# Mutational analysis of a nanobody designed against a Nannocystis VOC family protein

The target was a VOC family protein from Nannocystis.

Target sequence: MTRKFFVNLPVRDLPKSMAFFLALGFEFDPKFSSDRSACMKVSEGTFVMLLTESFFGGFTKRELCDTRTHEEALFSFTAASRSDVDAIVAKATAHGGVSAGPPEDHGFMYDHGFYDLDGHGWNVVWTDPSAT

Starting nanobody (numbered sequentially, like the target): EVQLVESGGGLVQPGGSLRLSCAASGRTSSLLQMGWFRQAPGKGRELVASIGDLGIYTYYPDSVEGRFTISRDNAKRMVYLQMNSLRAEDTAVYYCAAIDAADYYGDYDYWGQGTQVTVSS

All structures were modelled, and the effect of each mutation was inferred from computer predictions of the interface rather than measured.

## 1. I99R

The I99R variant, mutated in CDR3, ranked better than the starting design and became the reference. Arg99 lay against target Phe32, as Ile99 had. Arginine can offer an aromatic ring both an aliphatic stem and a positive charge, which may have suited this site. However, it gained no new partner, so the contacts did not establish the cause. In CDR1, Leu32 lost contact with target Ser34, and Gln33 lost its hydrogen bond to the backbone of target Lys31.

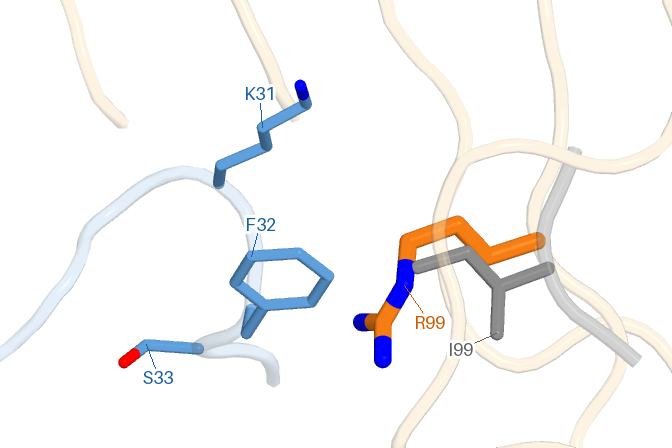
I99R beside target Lys31, Phe32 and Ser33, with the old side chain in gray, the new one in orange and target residues in blue. Only one of the repeated predictions is pictured each time, with dashes for its possible hydrogen bonds; the discussion ignores those that don't recur across predictions.

## 2. D53E/Y104P/Y108W

Predicted affinity increased with D53E/Y104P/Y108W, and all three mutations were carried forward. In CDR2, Glu53 kept the backbone hydrogen bond to target Asp35 and the salt bridge to target Arg36, and its longer side chain now also rested against that arginine. It remained close to the like charge of Asp35. In CDR3, Trp108 preserved the contact with target Lys31 and added a hydrogen bond to its backbone. Binder Gln33 gained a bond to the backbone of target Pro30.

These gains came with losses. Tyr104 had hydrogen-bonded to target Asn8 and contacted target Met49, Leu51, Phe55 and Phe59, whereas Pro104 only grazed target Phe32. Binder Asp107 also lost its salt bridge to target Lys31. The individual contributions could not be separated, and the proline may simply have been tolerated.

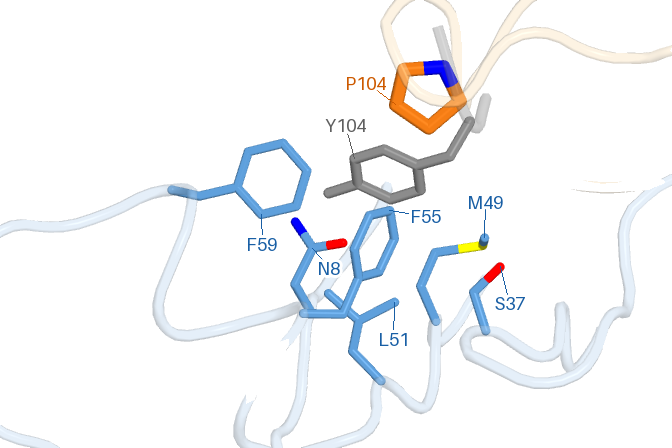
Y104P with target Asn8, Met49, Leu51, Phe55 and Phe59.

## 3. L31W/L32Y/R99L

The combination L31W/L32Y/R99L ranked worse and was not retained. In CDR1, Leu31 had been at the edge of target Arg36, and Leu32 had contacted target Ser34, Arg36 and Phe55. Neither aromatic replacement engaged the target consistently. Leu99 still met target Phe32, but without the charge of arginine. Binder Gln33 lost its bond to target Pro30, and binder Ile56 its side-chain contact with target Asp35. Either the lost CDR1 contacts or the return to a hydrophobic residue at position 99 could have accounted for the decline.

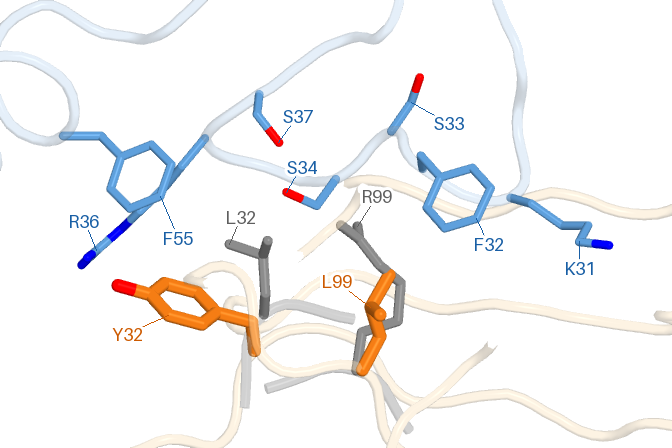
L32Y and R99L with target Phe32, Ser34, Arg36 and Phe55.

## 4. Q33L

Q33L in CDR1 decreased predicted affinity sharply, so the reference was kept. Gln33 had hydrogen-bonded to the backbone of target Pro30 and Ser33 while lying against target Ser34. Leu33 touched both serines, but its hydrocarbon side chain could not form those bonds. Binder Ile56 again lost its side-chain contact with target Asp35. The result suggested that this stretch of target backbone needs a polar partner, and that filling the space is not enough.

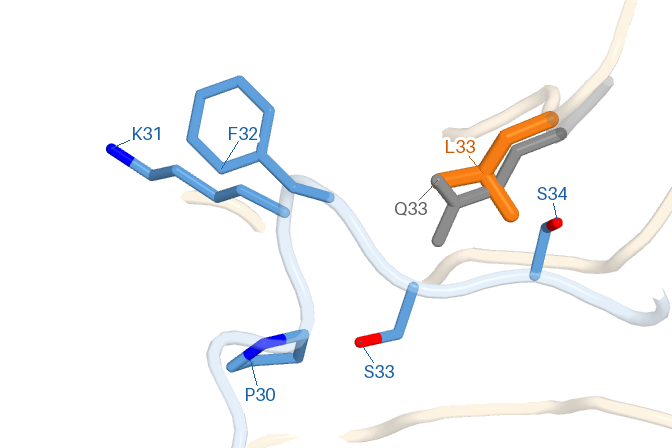
Q33L beside the target loop from Pro30 to Ser34.

## 5. Y59F

The ranking was essentially unchanged by Y59F in CDR2, and the mutation was not adopted. The binder's new phenylalanine sat against target Pro30 just as the tyrosine had. Aromatic rings pair well with proline, and the hydroxyl appeared to add little.

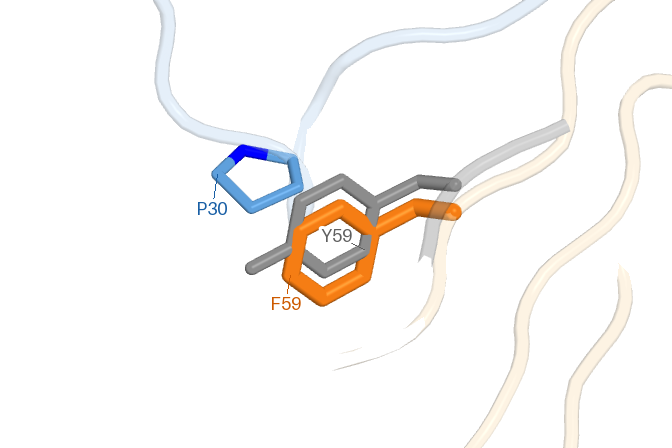
Y59F next to target Pro30.

## 6. I56T

With I56T, also in CDR2, predicted affinity stayed about the same and the reference was retained. Thr56 kept the backbone hydrogen bond to target Asp35 but lost the side-chain contact that Ile56 had made with it. That contact, between a nonpolar group and an acidic residue, was apparently dispensable.

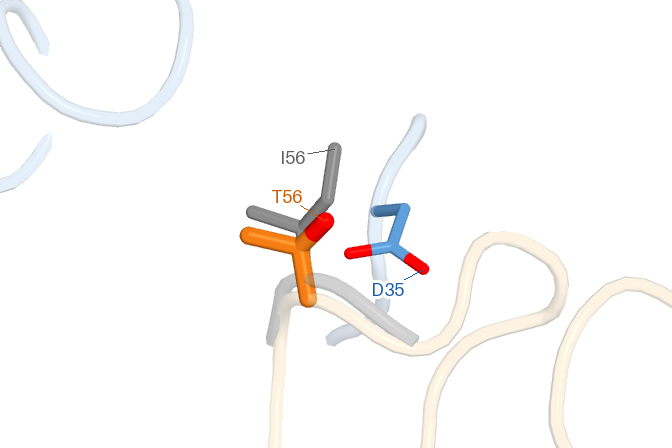
I56T next to target Asp35.

## 7. G52Y

G52Y ranked far worse and was discarded. Gly52 had made only marginal contact with target Ser34 and Asp35, at the start of the CDR2 segment whose backbone bonded to Asp35. With tyrosine there, the nanobody could not be placed reliably on the target. The glycine probably mattered for the room it left or the backbone shape it allowed, either of which a bulky ring could disrupt.

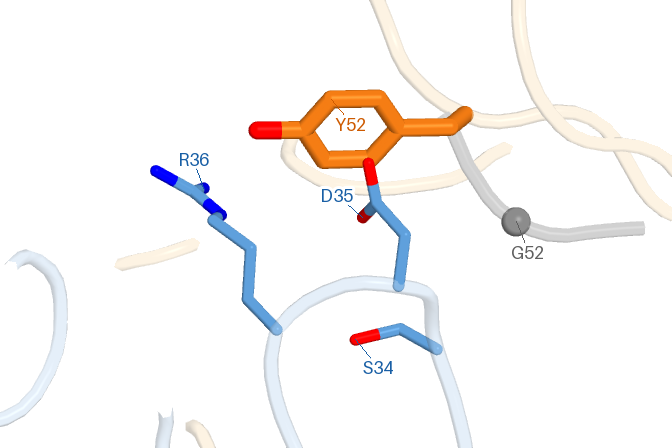
G52Y with target Ser34, Asp35 and Arg36.

## 8. G52F/I56V/D107N

A large decrease in predicted affinity followed G52F/I56V/D107N, leaving the reference in place. In the reference, Ile56 had contacted target Asp35, and Asp107 in CDR3 had brushed target Phe32. The variant's binding mode was too uncertain for new contacts to be assigned. Phe52 was the likeliest cause, given the effect of tyrosine alone, although the other mutations may have contributed.

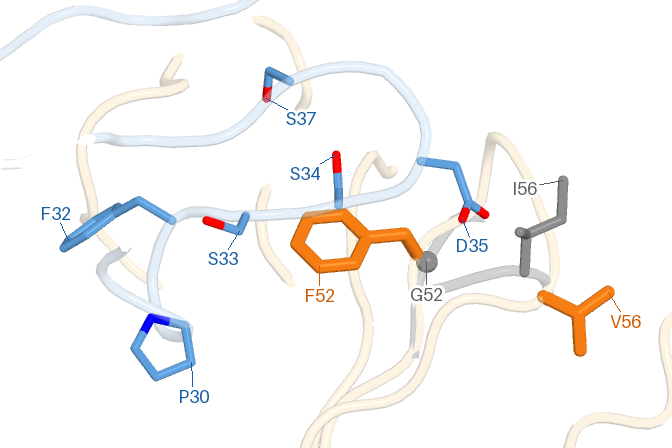
I56V and G52F, with the variant laid onto the reference pose, near target Ser33, Ser34 and Asp35.

## 9. G52A/I56G/Y57R

The CDR2 variant G52A/I56G/Y57R ranked far below the reference and was dropped. It too lacked a dependable modelled pose. Tyr57 had contacted target Met18, Ser33, Ser34 and Asp35, with a backbone hydrogen bond to the last. Losing its ring, loosening the loop with Gly56 or crowding it with Ala52 could each have been responsible. The variant therefore did not establish whether a methyl group alone was too large at position 52.

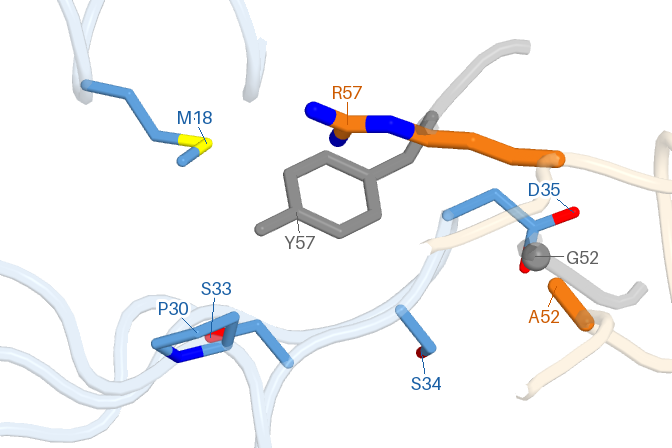
Y57R and G52A with target Met18, Pro30, Ser33, Ser34 and Asp35.

## 10. Y105S

Y105S in CDR3 ranked level with the reference and was not carried forward. Tyr105 had contacted target Phe6 and hydrogen-bonded to target Asn8, both on strands. Ser105 kept only the Phe6 contact, and binder Ile56 no longer rested on target Asp35. Neither the ring nor its bond to Asn8 seemed essential in this background.

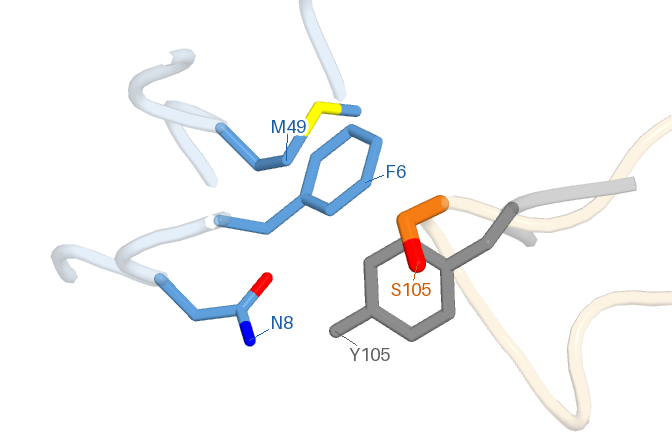
Y105S with target Phe6, Asn8 and Met49.

## 11. Q33I/R99K/W108Y

Predicted affinity decreased steeply for Q33I/R99K/W108Y, and the reference stood. Lys99 preserved the contact with target Phe32, and Tyr108 preserved both the contact and the hydrogen bond with target Lys31. Ile33 lay against target Phe32, Ser33 and Ser34 but lacked the glutamine's bonds to the target backbone. The side-chain contact between binder Ile56 and target Asp35 was also lost. The resemblance to Q33L pointed to position 33 as the main cause, though this variant did not isolate it.

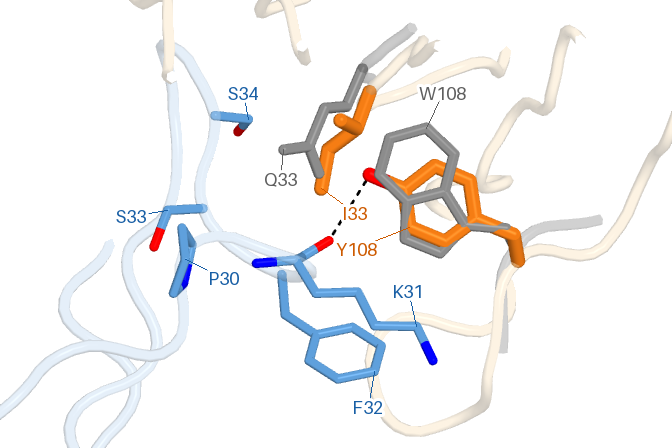
Q33I and W108Y beside target Pro30, Lys31, Phe32, Ser33 and Ser34.

## 12. S29F

The CDR1 mutation S29F ranked better, giving a new reference. Neither Ser29 nor Phe29 made lasting contact with the target, and the differences appeared elsewhere. Binder Glu53 gained a hydrogen bond to target Ser34 and a contact with target Asp35, while binder Pro104 came to rest on target Phe55. Binder Leu32 lost contact with target Arg36, and binder Gln33 gave up its bond to target Pro30, which was thus not essential. The effect was presumably indirect, perhaps through a change in how the loops were seated.

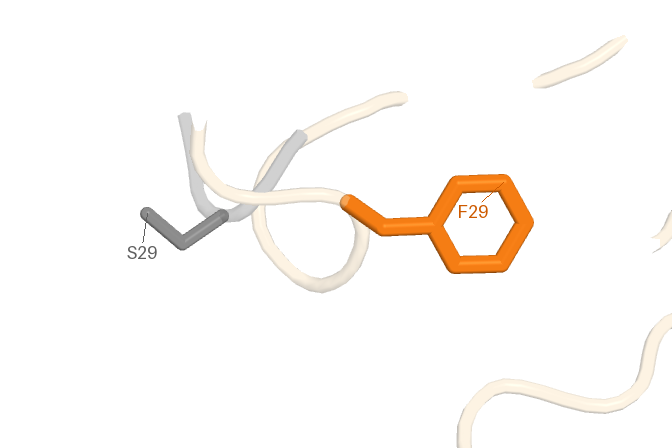
S29F, with the old binder laid onto the new pose and no target residue close enough to be drawn.

## 13. L54Y/Y57N/Y59M

L54Y/Y57N/Y59M in CDR2 decreased predicted affinity and was not kept. Several contacts were nevertheless gained. Tyr54 retained the leucine's interactions with target Asp35 and reached target Arg36, while binder Met59 extended beyond target Pro30 to Met18 and Phe28. Binder Gln33 and Ser50 formed hydrogen bonds to the backbone of target Pro30.

Asn57 kept the backbone bond to target Asp35 and added a bond to the backbone of target Ser34, but it lost the tyrosine's broad contact with target Met18 and Ser33 to Asp35. Binder Asp107 also lost contact with target Phe32. Removal of the Tyr57 ring may have outweighed the gains, although it was not tested alone.

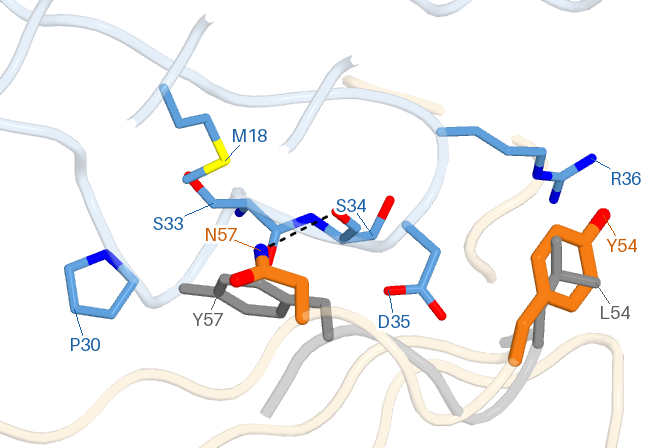
Y57N and L54Y with target Met18, Ser33, Ser34, Asp35 and Arg36.

## 14. L31I

No appreciable change in ranking came from L31I in CDR1, so Leu31 was retained. Neither leucine nor isoleucine engaged the target consistently, in keeping with a neutral exchange of similar side chains at the periphery.

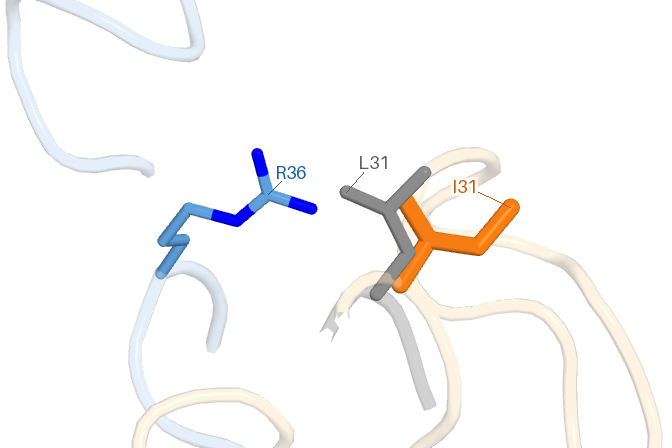
L31I with target Arg36.

## 15. I56T/A102S/P104R

I56T/A102S/P104R increased predicted affinity and replaced the reference. In CDR3, Pro104 had contacted the target's helical Phe55 and Phe59. Arg104 kept these contacts, extended to target Leu51 and hydrogen-bonded to target Asn8, recovering much of the original tyrosine's footprint. Its long stem and polar tip plausibly suited this mixed surface.

Thr56 kept its backbone bond to target Asp35 and exchanged the isoleucine's nonpolar contact for a further hydrogen bond. Ser102, like Ala102, only skimmed target Arg36, Phe55 and Phe59. Because I56T alone had been neutral in an earlier background, Arg104 was a plausible source of the gain, but the mutations were not separated here.

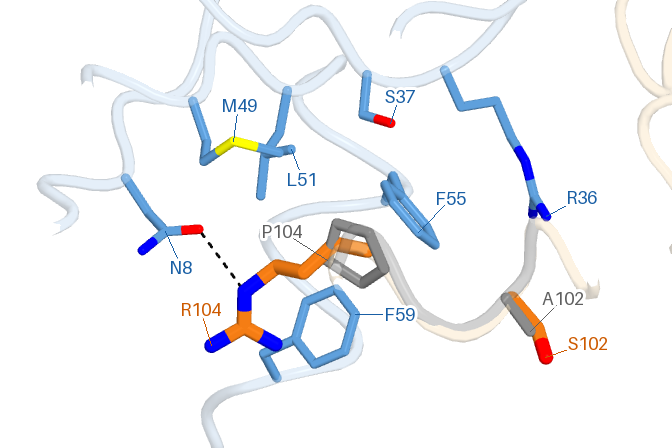
P104R and A102S with target Asn8, Arg36, Leu51, Phe55 and Phe59.

## Final design and interface preferences

Variant 15 was the best overall. It carried S29F/D53E/I56T/I99R/A102S/Y104R/Y108W, ranked far better than the starting design and had a confidently predicted interface.

Final sequence: EVQLVESGGGLVQPGGSLRLSCAASGRTFSLLQMGWFRQAPGKGRELVASIGELGTYTYYPDSVEGRFTISRDNAKRMVYLQMNSLRAEDTAVYYCAARDASDRYGDWDYWGQGTQVTVSS

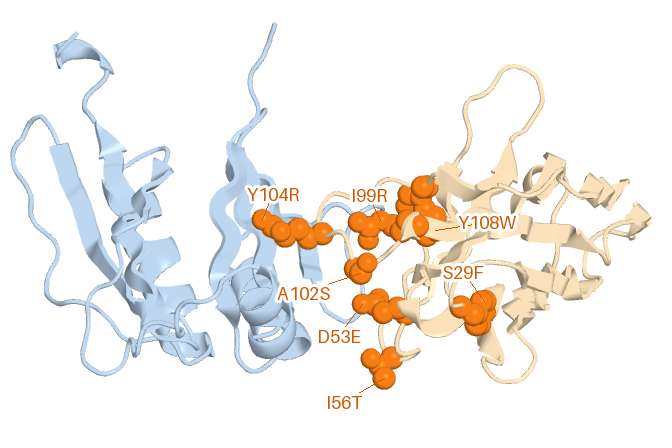
The final complex, with the target in pale blue, the binder in pale orange and side chains that differ from the start as orange spheres.

The predictions favored a binder that holds the target loop from Pro30 to Arg36. The backbone of binder residues 53 to 57 hydrogen-bonded to target Asp35, with Gly52 apparently allowing a close approach. Binder position 53 suited an acidic side chain facing target Arg36, and position 33 a polar one, glutamine, bonded to the backbone of target Ser33. An aromatic ring appeared useful at binder position 57, and either tyrosine or phenylalanine served at position 59 against target Pro30.

In CDR3, the predictions preferred arginine to isoleucine at position 99, beside target Phe32. The best design also had an aromatic hydrogen-bond donor at position 108 for target Lys31, and a long, polar-tipped residue at position 104 spanning target Asn8, Leu51, Phe55 and Phe59, though neither was tested alone. Phenylalanine at binder position 29 was favored without touching the target, while positions 56 and 105 tolerated small polar residues.

The predictions argued most strongly against bulky side chains at binder position 52 and aliphatic replacements for Gln33. Variants that replaced binder Leu32 or Tyr57 also ranked worse, although each carried other mutations.